Our target is a bacterial dTDP-4-dehydrorhamnose 3,5-epimerase, an enzyme of the pathway that makes activated rhamnose.

Here is its sequence: MSFNESAQKKYAVQDYKPKRAIEGLEIVQLKRFNDDGGSMTELLRLDDGMAQALKGFKALQINYSVMEPLAIKAFHLHQRQTDVWYVPPADKLLLVVADVRKGSPSEGLVQRIVLGDGNSRLVRIPPGVAHGARNLRPATPTAIIYFVDVQFSTDETCDEGRLPWDHFGAQVWEVERG

And here is the 68-residue minibinder we start from: MLDLSEYPDIYFENGKFYSDPDAGTLSITESESGDYYYVAYRRKGDDEAYDAIVMSPADLEELLRRIR

Folding the sequences together gives this model.
Amino acid sequence: MSFNESAQKKYAVQDYKPKRAIEGLEIVQLKRFNDDGGSMTELLRLDDGMAQALKGFKALQINYSVMEPLAIKAFHLHQRQTDVWYVPPADKLLLVVADVRKGSPSEGLVQRIVLGDGNSRLVRIPPGVAHGARNLRPATPTAIIYFVDVQFSTDETCDEGRLPWDHFGAQVWEVERG
Amino acid sequence: MLDLSEYPDIYFENGKFYSDPDAGTLSITESESGDYYYVAYRRKGDDEAYDAIVMSPADLEELLRRIR
């Protein structure tokens, strides 16, 4: 079928090829079980602290945090800690991750991942991958439940590194078409 | 889009606008789309800002009126 000239000039077939992923970043789709009174989603199944769905991850601390509307909090960076993040499907969060590991196969790669928004997913963020978040809900807080394999400490064992919110350019926070 | 040069207590440096060059600083970065501003706070004693708020032009204009 031929298109008219104006359409033909702008015609393009959408590219659905998978994009490169950060080495060691893992997304796990969770199952939701519904009934007449609500739903249940298993987040992690632990055997002596070891998560069955996330090989080698031992959950040693679980945190609940809330991001206020319009907020950006970024970036967190750990030398030793793995984070596993969950955002409830009723909420909506932009997770931005960036691989700053020298010599990594994915060094310099930045990924943007929408969490919640009707989906129940875990995201495993390995050490050396910077991570930050933007609440995509304009008037409602967004919850984050996250599991870590290093317990929080303020002493010399503290693993709470930081990079500025715009370290990878402010444009990483721009709203994009899904 | 706001013209931040019309606000005499706003300073421009390193691609950002600042409310106070010497103390805790609000910095303002225009989004690429021009539809929003990122307003970040650098606390005195920190080298950088680690938090920001996304603000519409209308909300930012209201904020600027209030700090005057």

The site takes in the target's Leu70 to Ala74, mostly strand, the nearby Arg134, and a stretch from Arg162 to Val175 that runs through strand, loop and helix. Every structure and outcome here comes from computational prediction, so real binding may differ. Each variant is built on the best design so far, which we call the parent, and every mutation is in the binder.

We begin with Thr29Val in strand 3 and Tyr38Phe in strand 4. Thr29 rests on the target's Trp165, while Tyr38 contacts its Ile72, Trp165, Ala170 and Trp173 and hydrogen bonds to its Glu174. For this variant, predicted affinity rises, and it becomes the parent. Both positions keep their packing, and the binder's Asp51 gains a hydrogen bond to the backbone of target Ala74. Shedding hydroxyls probably suits this greasy patch, though we cannot divide the credit.

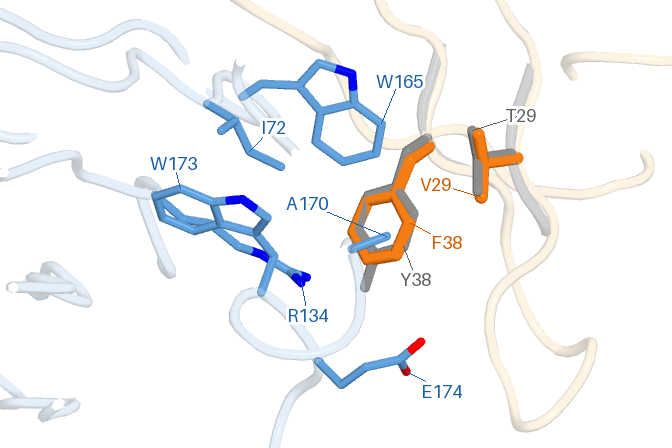
Tyr38Phe and Thr29Val near target Ile72, Trp165 and Trp173, with old side chains gray, new ones orange and target residues blue. Each close-up shows one of several predicted models, with close polar atoms joined by dashes; the text goes by what most predictions agree on, which may be fewer bonds.

Next come Tyr36Asn, in a loop, and Asp51Ile, in strand 5. Tyr36 hydrogen bonds to the target's Glu174. Asp51, besides its bond to target Ala74, lies against Lys73 and forms a salt bridge with Arg162. In the model, the pair appears to compromise binding severely, and no reliable pose emerges. Isoleucine can replace neither of the aspartate's polar interactions, which may be part of the cost.

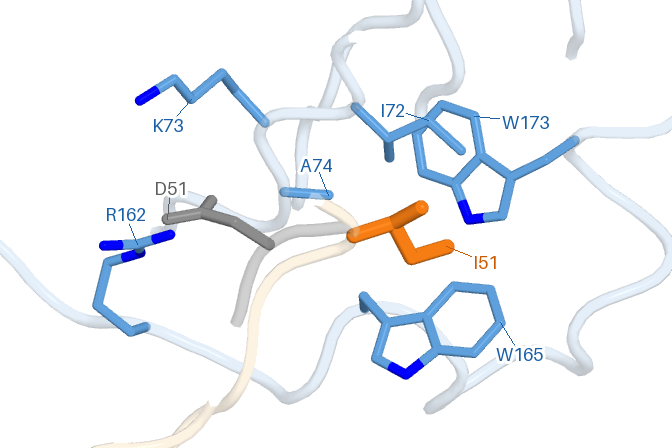
Asp51Ile laid onto the parent's pose, near target Lys73, Ala74 and Arg162.

Now take Phe38Met alone, changing the ring that sits among the target's Ile72, Trp165 and Trp173. This form is predicted to perform worse than the parent, and its placement is uncertain. Methionine is hydrophobic too, so the patch seems to prefer the broad, rigid face of a ring.

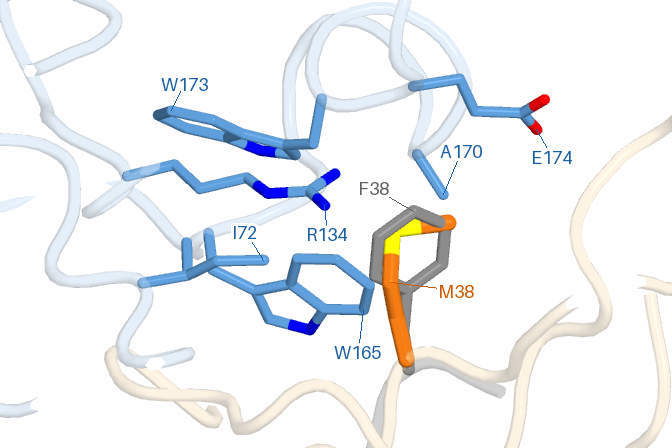
Phe38Met beside target Ile72, Trp165 and Trp173.

Val29Ala and Ala40Ser, in strands 3 and 4, alter residues that both lean on the target's Trp165. The model suggests that they leave affinity lower than before, with no dependable pose. One removes carbon and the other adds a hydroxyl, and either could weaken the nonpolar cover over the tryptophan.

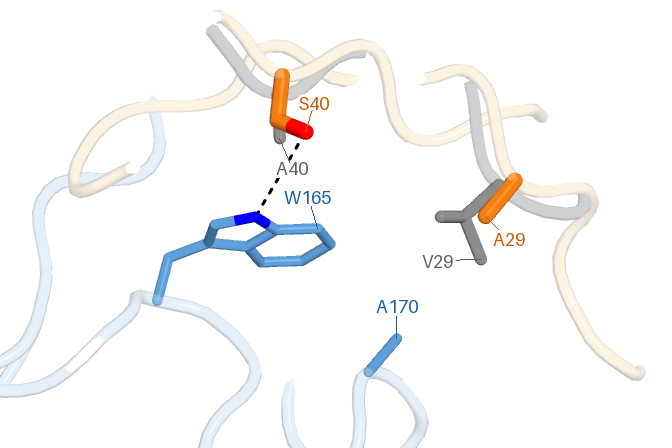
Val29Ala and Ala40Ser by target Trp165 and Ala170.

We turn to Tyr41Leu and Arg42Thr in strand 4, with Ile53Val in strand 5. The first two residues have no consistent target contact, and Ile53 only grazes the target's Leu70 and Ala71. By prediction, these mutations make the binder far inferior to the parent, and it finds no convincing pose. The contacts do not explain this; perhaps the binder's own sheet is disturbed.

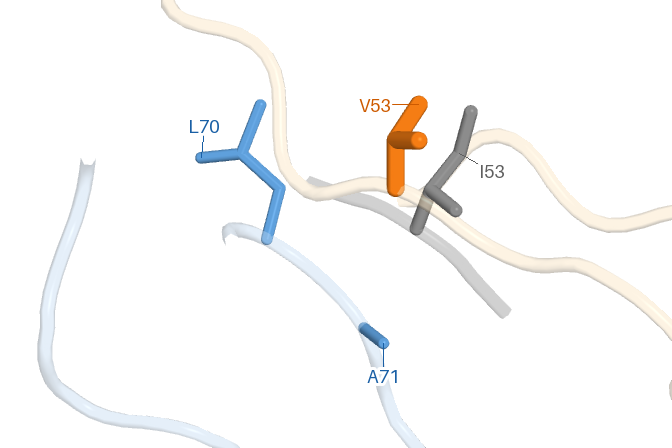
Ile53Val laid onto the parent's pose, near target Leu70 and Ala71.

With Tyr36Phe and Ala40Val, we remove the hydroxyl that reaches the target's Glu174 and enlarge the methyl against its Trp165. Carrying both, the binder forms a much weaker predicted interaction than the parent, with no clear placement. Valine may crowd the tryptophan, although the missing hydroxyl could also contribute.

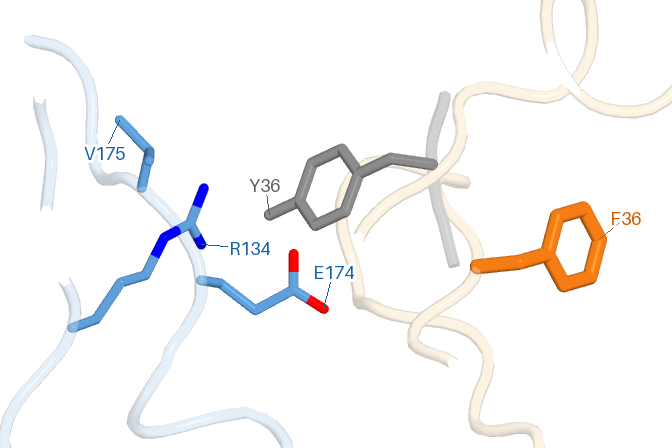
Tyr36Phe laid onto the parent's pose, near target Arg134, Glu174 and Val175.

Tyr36His revisits that partner of target Glu174, this time with Tyr50Thr. Tyr50, in a loop, pairs its backbone with the target's Ala74 and lies across its Arg162, Leu163 and Pro164. For this variant, predicted affinity falls sharply, and the pose is unresolved. Threonine is probably too short to cover that surface, but its effect is entangled with the histidine's.

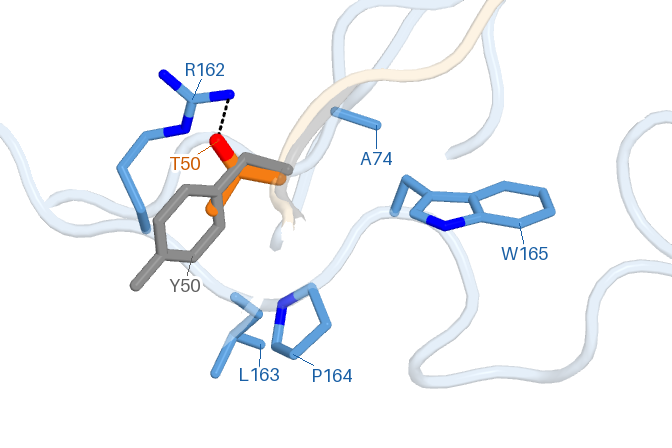
Tyr50Thr beside target Ala74, Arg162, Leu163 and Pro164.

Glu32Arg and Phe38Lys both introduce positive charge. Loop residue Glu32 makes a backbone hydrogen bond to the target's Glu174, with the two acids close together, and Phe38 occupies the hydrophobic patch. Computationally, the pair appears to damage binding badly, leaving no trustworthy pose. Whatever arginine might gain near an acid, burying lysine among tryptophans is likely to be expensive.

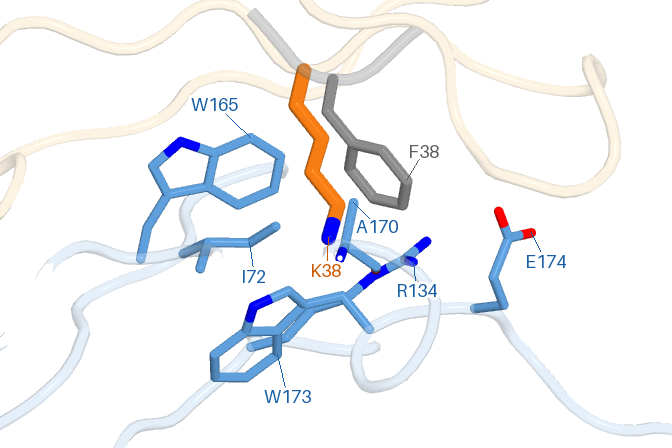
Phe38Lys laid onto the parent's pose, among target Ile72, Trp165 and Trp173.

Then we have Ala49Ile and Asp51Met. Ala49, in a loop, shares a backbone hydrogen bond with the target's Trp165, and Asp51 engages its Lys73, Ala74 and Arg162. This form is expected to perform far worse than the parent, and cannot be placed with confidence. Losing the acid beside basic residues is one plausible cause, and extra bulk at 49 is another.

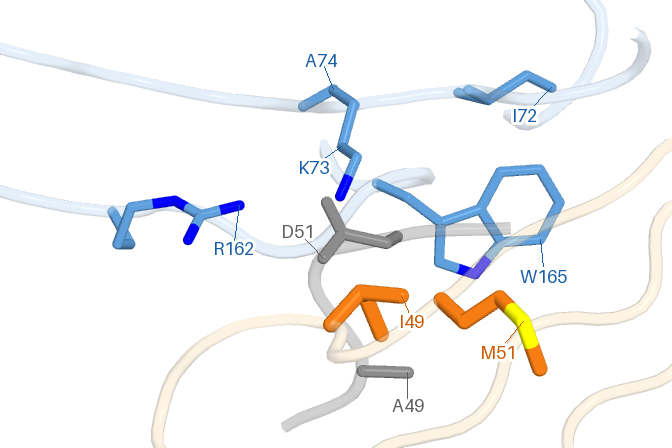
Ala49Ile and Asp51Met laid onto the parent's pose, near target Lys73, Arg162 and Trp165.

Phe38Met returns alongside Asp51Val and Val54Glu. Besides the ring and the acid, this changes a strand 5 valine that pairs its backbone with the target's Leu70 and touches Leu70, Ile72 and Arg134. The model suggests that affinity ends up far lower, with no settled pose. Methionine was already unfavorable alone, and the other mutations plausibly add to that by removing a salt bridge and putting charge against nonpolar residues.

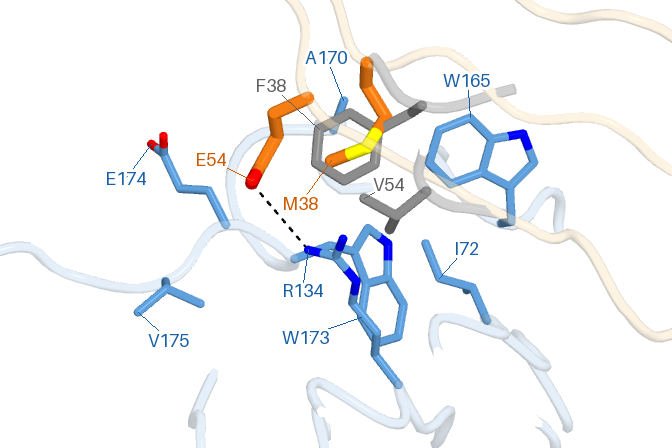
Phe38Met and Val54Glu near target Ile72, Arg134 and Trp165.

Ala40Val, Ala49Val and Asp51Glu enlarge both alanines that meet the target's Trp165 and lengthen the acid facing its Arg162. Together they presumably make the binder far inferior in modelled binding, and no credible pose appears. Since the charge is preserved, suspicion falls on crowding by the valines, though neither is tested alone.

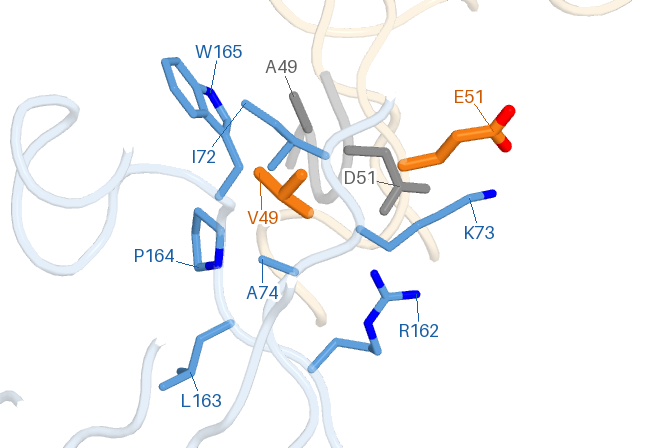
Asp51Glu and Ala49Val laid onto the parent's pose, near target Lys73, Arg162 and Trp165.

Pro21Val changes a strand 2 residue that has no regular contact with the target. Carrying it, the binder forms a stronger predicted interaction, and this is our new parent. Val21 also stays clear of the target, but the binder's Tyr50 gains a backbone hydrogen bond to target Trp165. The benefit is probably indirect, since valine suits a strand better than proline does.

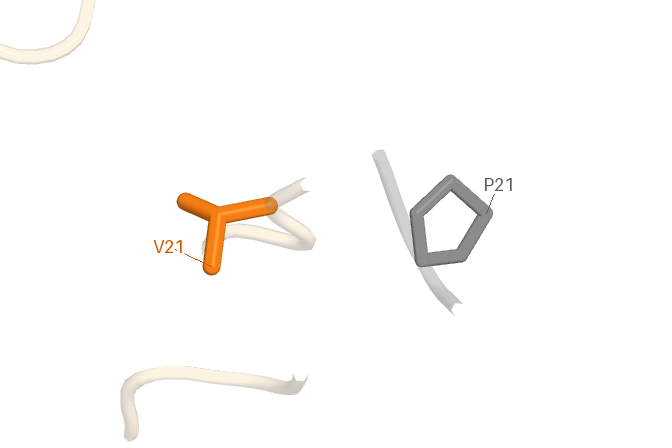
Pro21Val, with the old binder laid onto the new pose and no target residue near enough to draw.

Glu32Gly and Phe38Leu remove the acid beside the target's Glu174 and the ring on its hydrophobic patch. For this variant, predicted affinity drops. Gly32 keeps the backbone bond, while Leu38 touches target Trp165 and Ala170 but no longer Ile72, Trp173 or Glu174. The binder's Val54 also loses touch with Ile72. Leucine seems too small to span the patch, and glycine may loosen the loop.

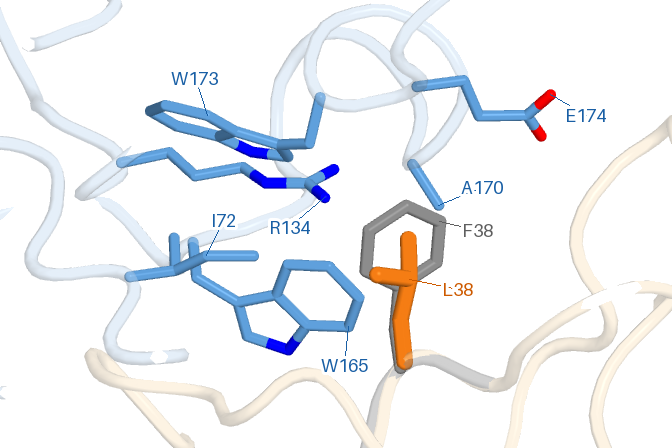
Phe38Leu among target Ile72, Trp165, Ala170 and Trp173.

Now we see Asp51Val by itself, replacing the partner of the target's Lys73, Ala74 and Arg162. In the prediction, it appears to undermine binding severely. The binder shifts, so that Val51 lies against the target's Leu43 and Tyr86, and its Val29 leaves target Trp165. This isolated mutation suggests that a polar, acidic residue here helps hold the binder in position.

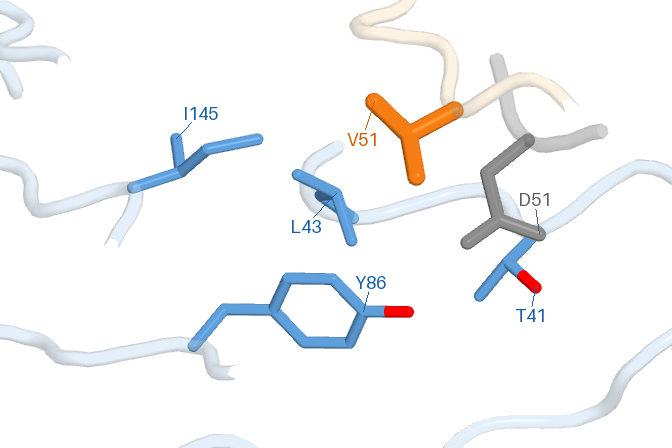
Asp51Val with the old binder laid onto the new pose, near target Thr41, Leu43, Tyr86 and Ile145.

Consider Val29Lys, Glu48Phe and Val54Tyr. Val29 touches the target's Trp165 and Ala170, loop residue Glu48 its Pro164, and Val54 its Leu70, Ile72 and Arg134. This form is predicted to perform worse than the parent. Phe48 still meets Pro164, but Lys29 only brushes Ala170, and Tyr54 trades packing on Leu70 and Ile72 for Glu174. The compact valines apparently fit these nonpolar surfaces better.

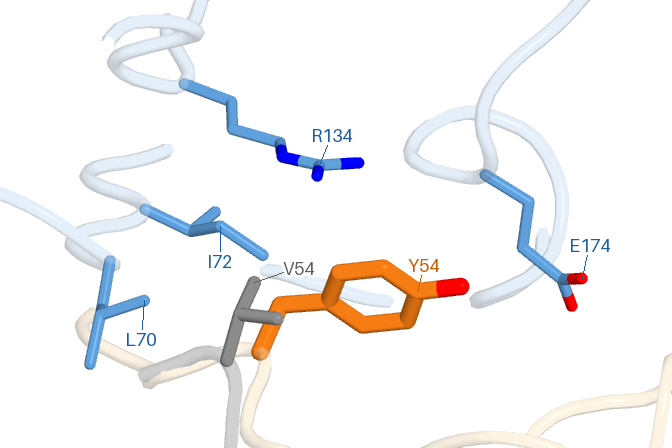
Val54Tyr near target Leu70, Ile72, Arg134 and Glu174.

Ala49Val comes back with Ala52Thr, in strand 5. Ala49 bonds to the backbone of the target's Trp165, while Ala52 pairs with its Ile72 and nestles against both. The model suggests that the pair leaves affinity much lower. The backbone bonds survive and both new side chains touch Trp165, yet Thr52 loses its packing on Ile72, and the binder's Ala40 parts from Trp165. Branched side chains may be wedging the surfaces apart.

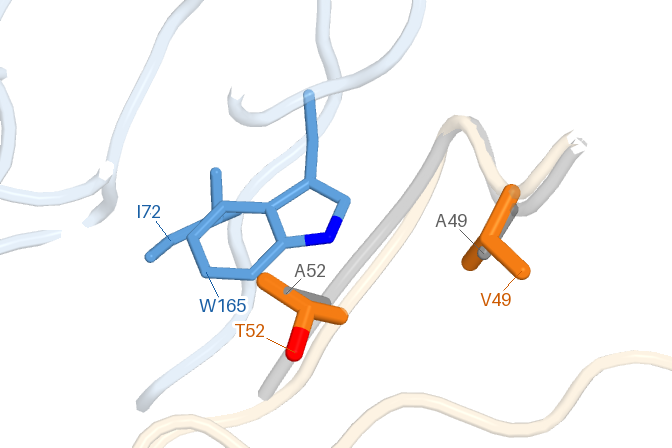
Ala52Thr and Ala49Val against target Ile72 and Trp165.

Glu32Ser and Asp51Glu change the acid next to the target's Glu174 and the one engaging its Lys73, Ala74 and Arg162. They presumably make the binder superior in predicted binding, and we carry both forward. Ser32 keeps the backbone bond and adds a hydrogen bond to Glu174, while the binder's Tyr36 loses its own. Glu51 retains only the Lys73 contact, so the salt bridge is evidently dispensable. Relief of repulsion at 32 is the likelier benefit, though it is not isolated.

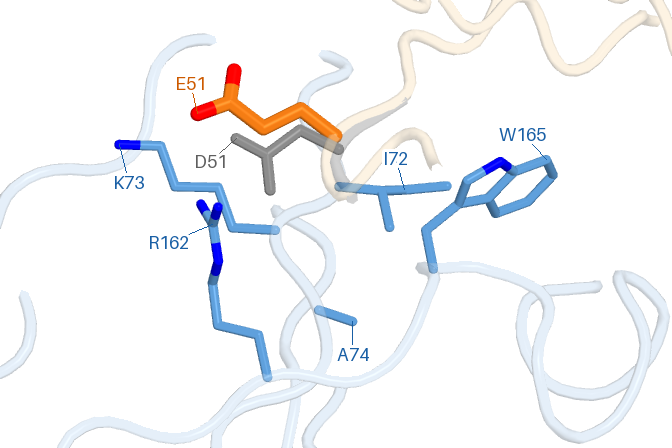
Asp51Glu near target Lys73, Ala74 and Arg162.

Now come Lys16Tyr in strand 2, with Ser31Ala and Tyr36Met in the loop after strand 3. Lys16 forms a salt bridge with the target's Asp166, Ser31 skims its Glu174, and Tyr36 lightly touches its Arg134, Glu174 and Val175. Carrying these, the binder forms a stronger predicted interaction, and we keep them all. Tyr16 both hydrogen bonds to Asp166 and rests against it, Ala31 settles on Glu174, and Met36 stays peripheral. Closer packing may explain the gain, but no one mutation can claim it.

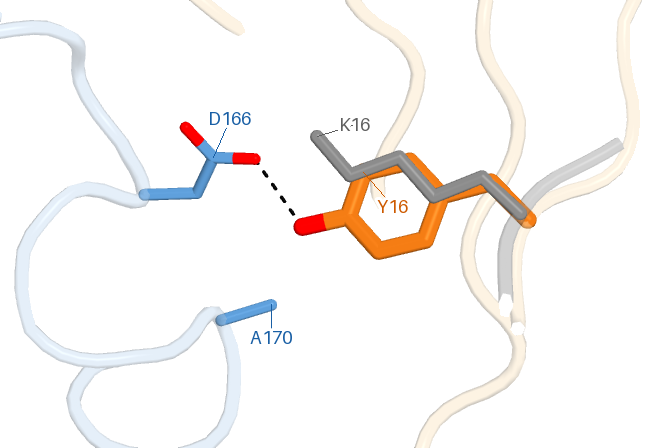
Lys16Tyr beside target Asp166 and Ala170.

That variant is the best overall, with a confidently modelled interface and far better predicted binding than the start. It carries Lys16Tyr, Pro21Val, Thr29Val, Ser31Ala, Glu32Ser, Tyr36Met, Tyr38Phe and Asp51Glu.

Its sequence is: MLDLSEYPDIYFENGYFYSDVDAGTLSIVEASSGDMYFVAYRRKGDDEAYEAIVMSPADLEELLRRIR

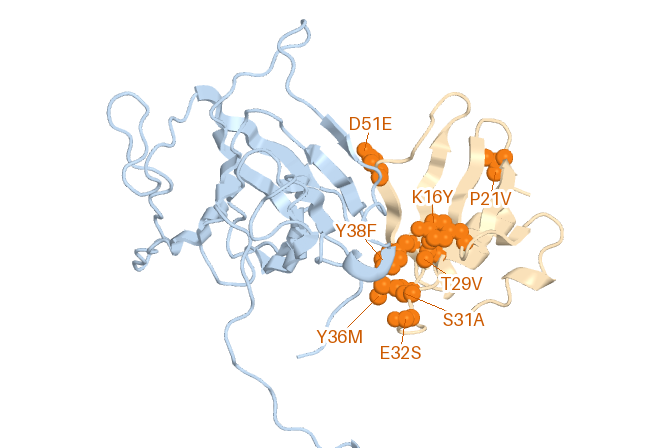
The final complex, with the target pale blue, the binder pale orange and side chains that differ from the start as orange spheres.

So what does this target want? The predictions favor a binder whose backbone, at 49, 50, 52 and 54, pairs with the target's Trp165, Ala74, Ile72 and Leu70, respectively. Over the hydrophobic patch around target Trp165 and Ile72, they favor phenylalanine at 38, compact valines at 29 and 54, and alanines at 40, 49 and 52, with Tyr50 covering the target's Arg162 to Pro164.

At the rim, they favor an acid at 51 beside target Lys73, small uncharged residues at 31 and 32 beside Glu174, and tyrosine at 16 against Asp166, though much of this evidence comes from combined mutations. Away from the interface, valine is preferred to proline at 21. What the predictions argue against is trading the ring at 38 for an aliphatic side chain, putting charge on the hydrophobic patch, enlarging those alanines, or making position 51 nonpolar.